# Designing a minibinder against a bacterial YdhG-like protein

The starting design was a 73-residue minibinder that laid its third helix across the strands and neighbouring loops of a bacterial YdhG-like domain-containing protein.

Starting binder: QPLPPPDQSLAGFLEFLRRNGFAKPFAEAFKKYDPIEILIDFDEAFAERLELRAQGNDISDADFLREFHKRWQ

Target: MPTRQATKRLVKKTGPTRRAGAARPARPESIDEYLAAVPVDKRRALAKLRTQIRAAAPEATEGISYGVPTFKLEGRLLVSFGAAVAHCSLYGVNGTDATGAQLTELESYDTSGKGTVRFAADKPLPQALVTKLVKARIARLKKASGTTSRVNDVAAPRWRR

The two are predicted to dock like this:
Amino acid sequence: MPTRQATKRLVKKTGPTRRAGAARPARPESIDEYLAAVPVDKRRALAKLRTQIRAAAPEATEGISYGVPTFKLEGRLLVSFGAAVAHCSLYGVNGTDATGAQLTELESYDTSGKGTVRFAADKPLPQALVTKLVKARIARLKKASGTTSRVNDVAAPRWRR
Amino acid sequence: QPLPPPDQSLAGFLEFLRRNGFAKPFAEAFKKYDPIEILIDFDEAFAERLELRAQGNDISDADFLREFHKRWQ
Repeated sequence: MPTRQATKRLVKKTGPTRRAGAARPARPESIDEYLAAVPVDKRRALAKLRTQIRAAAPEATEGISYGVPTFKLEGRLLVSFGAAVAHCSLYGVNGTDATGAQLTELESYDTSGKGTVRFAADKPLPQALVTKLVKARIARLKKASGTTSRVNDVAAPRWRR
Repeated sequence: QPLPPPDQSLAGFLEFLRRNGFAKPFAEAFKKYDPIEILIDFDEAFAERLELRAQGNDISDADFLREFHKRWQ
């Protein structure tokens, strides 16, 4: 207690901007910290999504990248998600399954057409849909990795397109 | 030397765009798309570019950004 009080007074004396709300953290260090700062309805919806992604990709690791909750598989980006003002977003997914077929389940959700699915806090994504999206992403990551045993030219990297 | 955001931040990405003359083209993309969505794609594309550079396939920052920007037009 006294040590914290003394430190607090020191910082207060030297850093007046901290009293104006400038102490808001720039970036959370964990998904738990991120979710604690989200309004309760979106927090519940995103906590559900976190569990759904874990179920679809049990070998993935979780953390913060880009300022948002992020799952990685073997060190590579799998998916990210977060809260916006009016909705929740799942980033890094395609609107197709692993074979390239359209996922008609997405017709009732807003999508960017570039790999983002948006959903309201009271209309969470069904588990079956999350599983399809995540598994399609895993399949694409494995194809990109698995072909490196050939020289290749590995081929057409995405940035060349 | 290129400036990929070391902490994968939007601010670092925006500075990389500004430094290479791509701030205005991507400002138009940010009107259509969530900047986090673009930043995620940039981070993956830049990682692939670094892997190719390590293999001897190097390109300039401007050429990389020109190709990357095509995906977000």

On that helix, Ile36, Leu39 and Ile40 covered a patch formed by target Tyr66, Val68, Leu77 and Tyr91. Hydrogen bonds ringed the patch, joining binder Gln8 to target Ser65, Asp34 to Tyr91, Glu37 to Ser112 and Thr116, and Asp43 to Tyr66. Binder Asp41 and Glu44 formed salt bridges with target arginines, while binder Ala45, Ile59 and Phe64 gathered around target Trp159.

Every structure described here, and every gain, loss or neutral effect, was computed rather than measured. Each step introduced mutations into the best binder so far, called the reference.

## The patch around target Tyr91

Step 1 put phenylalanine in place of Ile36, a change that seemed to do nothing to predicted binding. The ring rested against target Val68 and Tyr91, just as isoleucine had, and contacts elsewhere were both gained and lost. Extra hydrophobic bulk apparently offered no advantage here, and the starting design remained the reference.

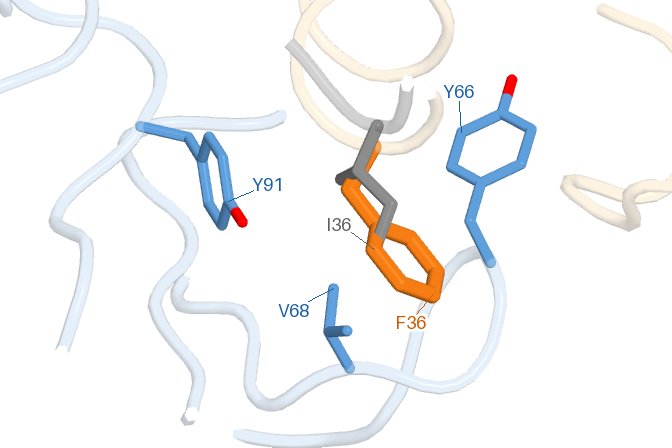
Phenylalanine in place of binder Ile36, near target Tyr66, Val68 and Tyr91, with the old side chain gray, the new one orange and target residues blue. Throughout, dashed lines are the polar contacts of just the one model drawn; the text counts only contacts that most of the models share.

Step 2 put alanine in place of Asp34, and the variant was predicted to bind far worse. From the loop before helix 3, the aspartate had touched target Tyr91 and hydrogen-bonded to it. Alanine's methyl group cannot make that bond. The variant could not be placed reliably on the target, so the missing bond was only a plausible cause. Asp34 stayed.

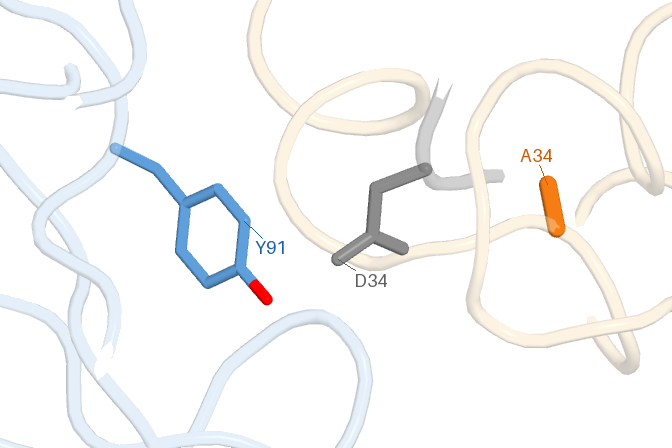
Alanine in place of binder Asp34, overlaid on the earlier design's pose beside target Tyr91.

Step 3, lysine in place of Ile40, was classified by the prediction as strongly affinity-reducing. Isoleucine had nestled among target Tyr66, Leu77 and Tyr91. Lysine kept both tyrosines and reached target Gly92, but it left Leu77 and brought a positive charge near target Arg137. Repulsion and the cost of putting a charge in a hydrophobic patch probably both contributed, and the mutation was discarded.

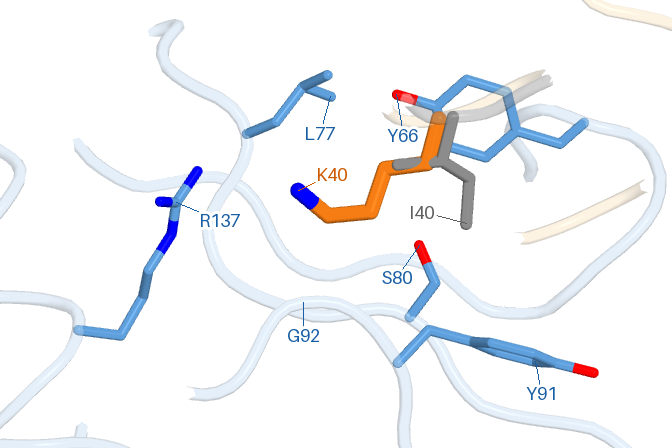
Lysine in place of binder Ile40, among target Tyr66, Leu77, Tyr91 and Arg137.

## Along helix 3 and the target's tail

Step 4 put valine in place of Leu52, and the computed affinity held steady. Late in helix 3, leucine had leaned on target Pro157, whereas valine met target Arg160. One contact with the target's tail seemed to serve as well as the other, and the reference was unchanged.

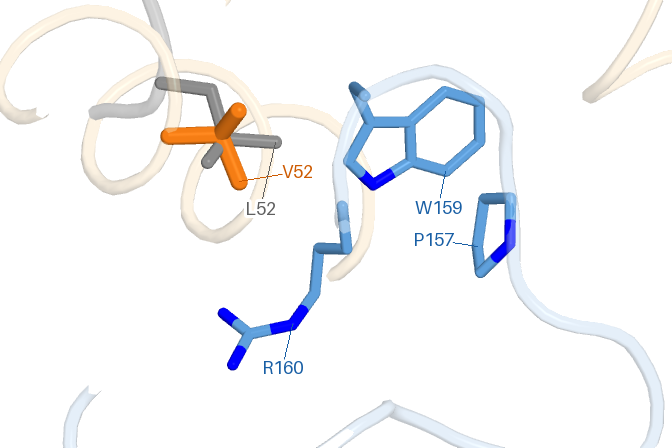
Valine in place of binder Leu52, with target Pro157, Trp159 and Arg160.

Step 5 combined methionine in place of Glu37, methionine in place of Phe64 and alanine in place of Glu67. Together they seemed to make little difference to predicted binding. Met37 exchanged glutamate's hydrogen bonds for packing against target Gly92 and Gly115, while positions 64 and 67, on helix 4, let go of target Trp159. Because the binder adopted a different pose, the result did not show that those contacts were dispensable in the original one. None of the mutations was kept.

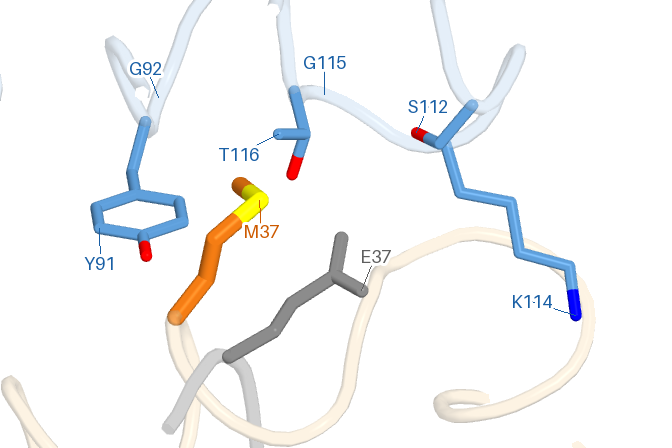
Methionine in place of binder Glu37, near target Tyr91, Gly92, Ser112, Gly115 and Thr116.

Step 6 put threonine in place of Ile36, and the variant was predicted to bind far better. Threonine is branched like isoleucine but smaller and more polar, and it touched the same target residues, Val68 and Tyr91. Local contacts therefore did not explain the gain. The pose shifted, however, and binder Gln8 gained hydrogen bonds to target Lys72 and the Tyr66 backbone, while binder Asp41 lost its salt bridge. Those Gln8 bonds had also appeared in step 1 without benefit, so a better overall fit was perhaps responsible. This variant became the reference.

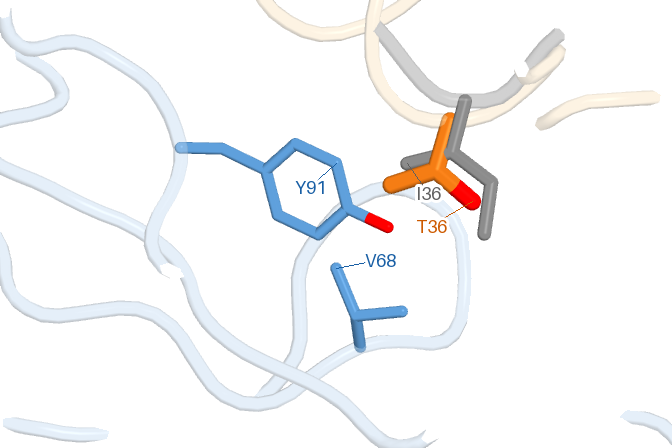
Threonine in place of binder Ile36, beside target Val68 and Tyr91.

Step 7 introduced glutamate in place of Pro4, valine in place of Ile40 and glutamine in place of Glu44, a set computed to be affinity-neutral. Position 4, in the opening loop, made no lasting target contact in either form. Val40 retained target Leu77 and Tyr91 but lost Ser80. Gln44 traded salt bridges with target Arg137 and Arg140 for hydrogen bonds to target Arg158 and the backbone of Leu78 and Gly92. Gains and losses may have cancelled in the shifted pose, and the set was not retained.

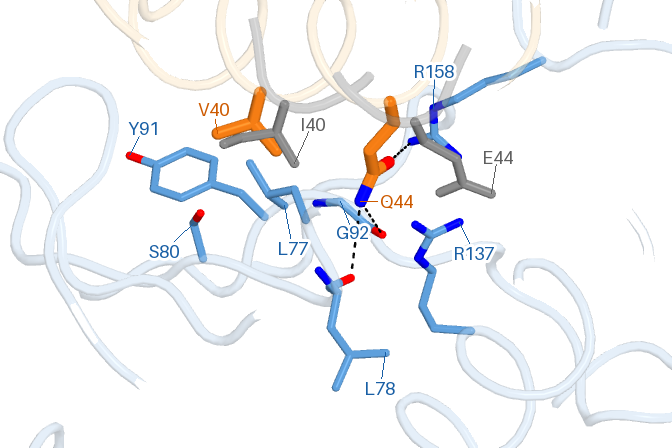
Glutamine in place of binder Glu44 and valine in place of Ile40, with target Leu77, Leu78, Tyr91, Gly92, Arg137 and Arg158.

Step 8 put tryptophan in place of Asp34, aspartate in place of Glu37 and methionine in place of Gln55, and the modelled affinity declined sharply. No dependable pose emerged. In the reference, Asp34 had bonded to target Tyr91 and Glu37 to target Ser112 and Thr116, whereas Gln55 only grazed target Thr147. Step 2 made the loss of Asp34 a likely suspect, but the three effects could not be separated. All three mutations were dropped.

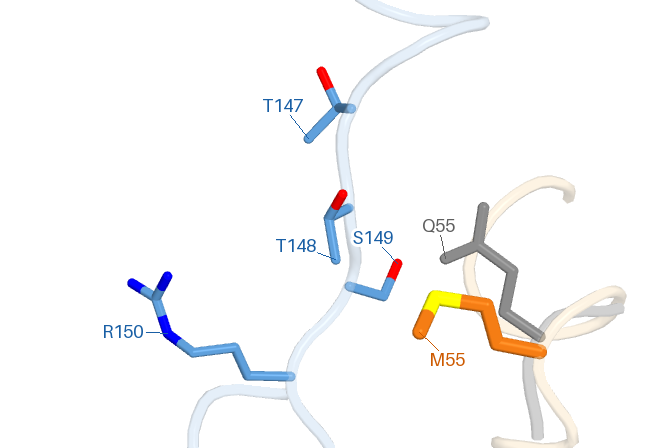
Methionine in place of binder Gln55, overlaid on the earlier design's pose near target Thr147, Thr148, Ser149 and Arg150.

Step 9, arginine in place of Gln55, seemed to leave predicted binding where it was. At the far end of helix 3, the longer side chain merely brushed target Ala144, Thr147 and Asn152, adding little to glutamine's faint contact. A shift in pose restored the salt bridge from binder Asp41 to target Arg158 without a clear benefit, and the reference stood.

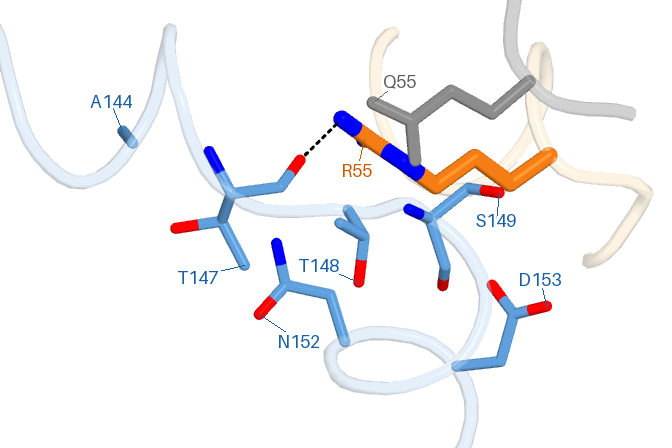
Arginine in place of binder Gln55, near target Ala144, Thr147 and Asn152.

Step 10 combined valine in place of Leu17, glutamine in place of Glu44 and arginine in place of Gln55, and the variant was predicted to bind better. Position 17, in helix 1, had no persistent target contact before or after. Gln44 again exchanged salt bridges for bonds to target Arg158 and the Leu78 and Gly92 backbone. An amide suits such a site because, unlike a carboxylate, it can donate hydrogen bonds as well as accept them. Arg55 now bonded to the backbone of target Ala144, and in the shifted pose binder Asp41 and Glu48 paired with target Arg158 and Arg140, respectively.

Gln44 and Arg55 had each appeared in a neutral variant, and Val17 had not been tested alone, so the credit belonged to the combination. It became the reference.

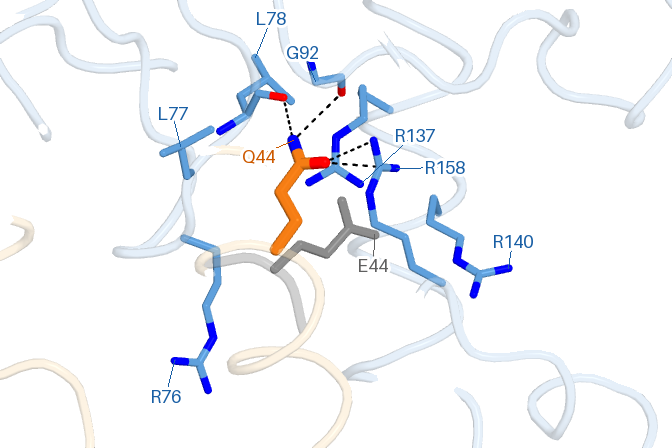
Glutamine in place of binder Glu44, among target Leu77, Leu78, Gly92, Arg137, Arg140 and Arg158.

## The surface around target Tyr66 and Leu77

Step 11 introduced valine in place of Ile40, glutamine in place of Asp43 and methionine in place of Phe46, a set the prediction classed as strongly affinity-reducing. Val40 kept only target Tyr91, and Gln43 kept target Leu77 but lost both the hydrogen bond and the packing with Tyr66. Position 46 had no steady partner on the target either way. Withdrawal from target Tyr66 was a reasonable explanation, although this step alone could not assign blame. The set was rejected.

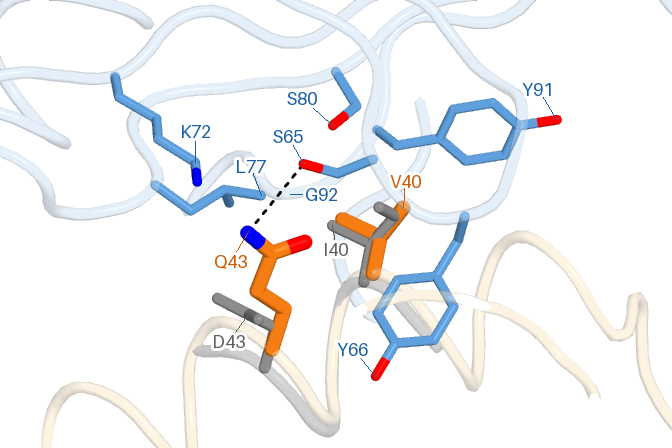
Valine in place of binder Ile40 and glutamine in place of Asp43, with target Tyr66, Leu77, Ser80 and Tyr91.

Step 12 put aspartate in place of Ala47, and the expected affinity held steady. Simple packing between this helix 3 position and target Arg76 became a salt bridge. Charged groups must shed some water to pair, which may have offset the attraction. Ala47 stayed.

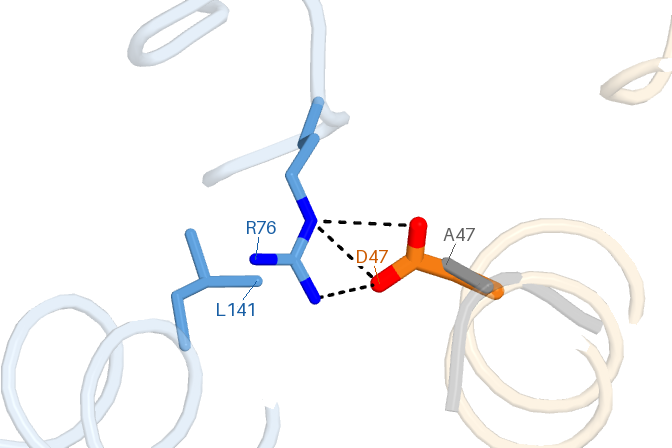
Aspartate in place of binder Ala47, with target Arg76 and Leu141.

Step 13, leucine in place of Asp43, seemed to hurt predicted binding. Leucine still lay against target Tyr66 and Leu77 but could not hydrogen-bond to the tyrosine. Binder Asp34 and Glu37 also lost their hydrogen bonds to the target, suggesting that Asp43 helped align a wider polar network. Leucine was not kept.

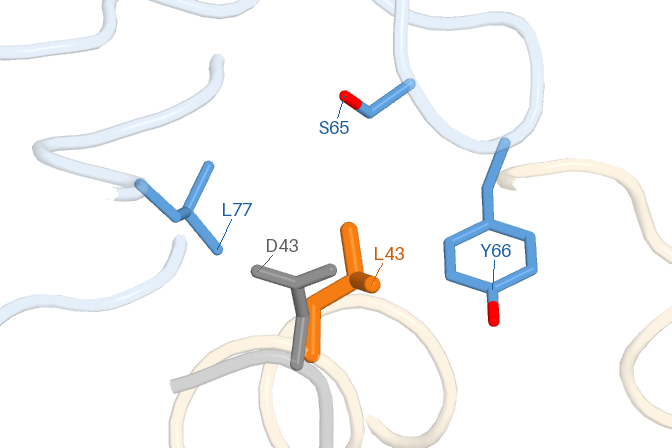
Leucine in place of binder Asp43, beside target Ser65, Tyr66 and Leu77.

Step 14 put glutamine in place of Asp43 on its own, and the variant was predicted to bind far worse. Although polar, the longer, uncharged side chain touched target Tyr66 and Leu77 without reproducing aspartate's hydrogen bond. The pose shifted, and binder Gln8 lost its bonds to target Ser65 and the Tyr66 backbone. This mutation alone could thus have accounted for the loss in step 11, and it was discarded.

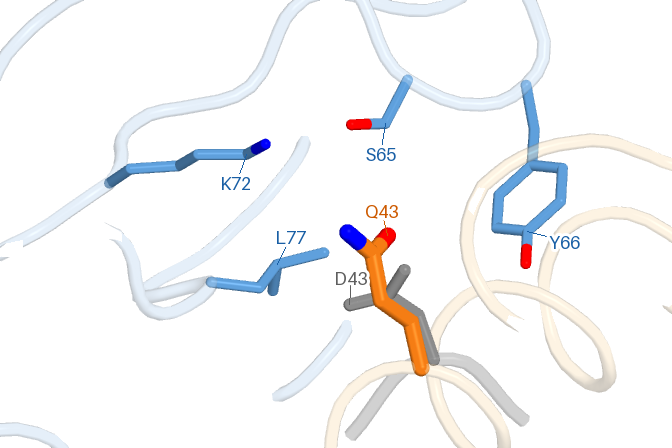
Glutamine in place of binder Asp43, near target Ser65, Tyr66, Lys72 and Leu77.

Step 15 combined glutamate in place of Pro5, glutamine in place of Asp43 and methionine in place of Gln44, and was computed to be affinity-reducing. Neither residue at loop position 5 engaged the target consistently. Gln43 bonded to target Ser65 instead of Tyr66, and binder Gln8 again lost its bonds to both. Met44 touched target Leu77 and Gly92 but lacked glutamine's hydrogen bonds. The decline was milder than with Gln43 alone, for no clear reason, so it could not be read as evidence against methionine. The reference was retained.

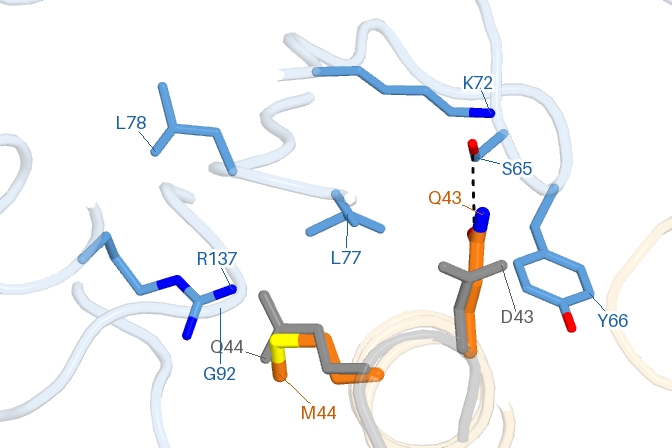
Methionine in place of binder Gln44 and glutamine in place of Asp43, with target Ser65, Tyr66, Leu77, Leu78 and Gly92.

Step 16 put alanine in place of Ile40, and the predicted affinity declined. Isoleucine had spanned target Tyr66, Leu77, Ser80 and Tyr91, whereas alanine reached only Tyr91, and binder Asp34 lost its bond to that ring. A methyl group was probably too small to fill the space, and Ile40 stayed.

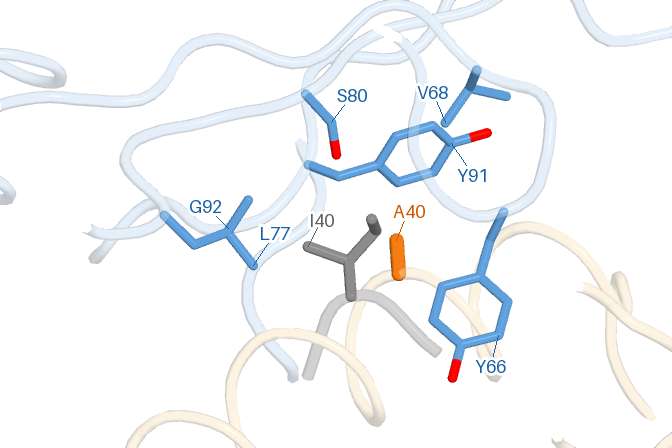
Alanine in place of binder Ile40, among target Tyr66, Leu77, Ser80 and Tyr91.

Step 17, valine in place of Ile40 on its own, seemed to have little effect on predicted binding. Valine gave up target Tyr66 and Ser80 but, unlike alanine, held Leu77 as well as Tyr91. A branched hydrophobic side chain one carbon smaller apparently sufficed, which again pointed toward Gln43 in step 11. The reference kept isoleucine.

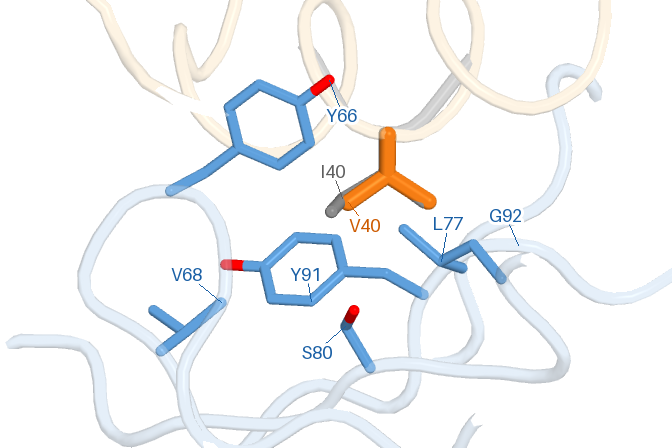
Valine in place of binder Ile40, among target Tyr66, Leu77, Ser80 and Tyr91.

Step 18 put threonine in place of Ser9, and the variant was predicted to bind about as well. Both residues only skimmed target Tyr66 from the binder's opening loop, so the added methyl group presumably had little to engage. The mutation was not carried forward.

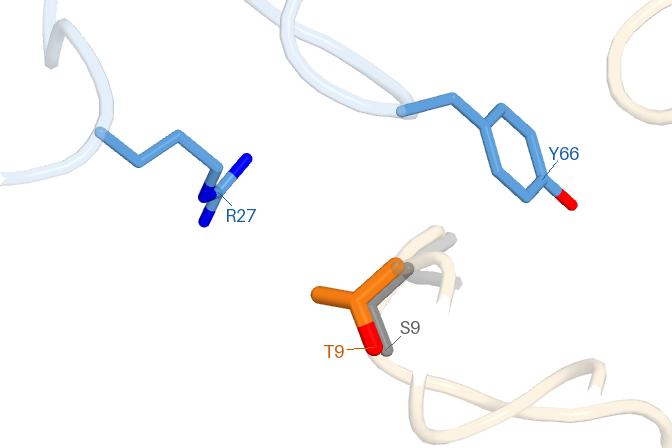
Threonine in place of binder Ser9, with target Arg27 and Tyr66.

## The interface as a whole

The best design was the reference established in step 10, carrying Val17, Thr36, Gln44 and Arg55. It was predicted to bind far better than the starting design, and its interface was modelled with confidence.

Final binder: QPLPPPDQSLAGFLEFVRRNGFAKPFAEAFKKYDPTEILIDFDQAFAERLELRARGNDISDADFLREFHKRWQ

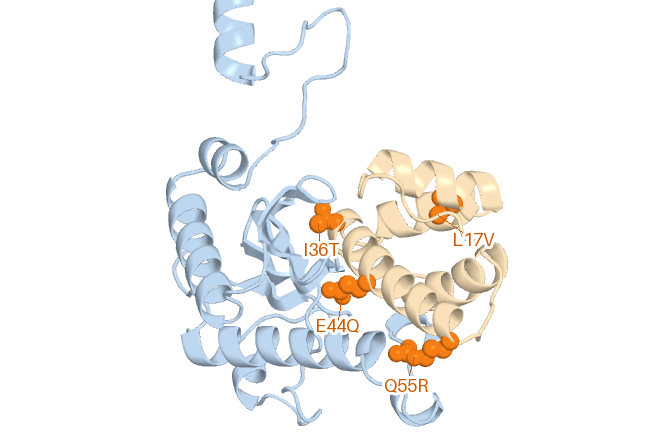
The whole final complex, with the target pale blue, the binder pale orange and the side chains that differ from the start as orange spheres.

The predictions favored a binder whose third helix presented a compact hydrophobic centre within a rim of hydrogen bonds. Position 40 called for isoleucine or valine against target Leu77 and Tyr91, while position 36 did better with threonine than with isoleucine or phenylalanine. Aspartate was preferred at both 34 and 43, bonding to target Tyr91 and Tyr66, respectively. Gln44 and Arg55, which reached the target's backbone, were favored as a set with Val17. In the final model, acidic residues at 41, 48 and 51 met target arginines and a largely hydrophobic cluster surrounded target Trp159, although no step isolated their contributions.

The predictions gave no reward for an extra salt bridge at 47 or for conservative changes at 9 and 52. They argued for avoiding lysine or alanine at 40, removal of the aspartate at 34, and replacement of the aspartate at 43, even by another polar residue such as glutamine.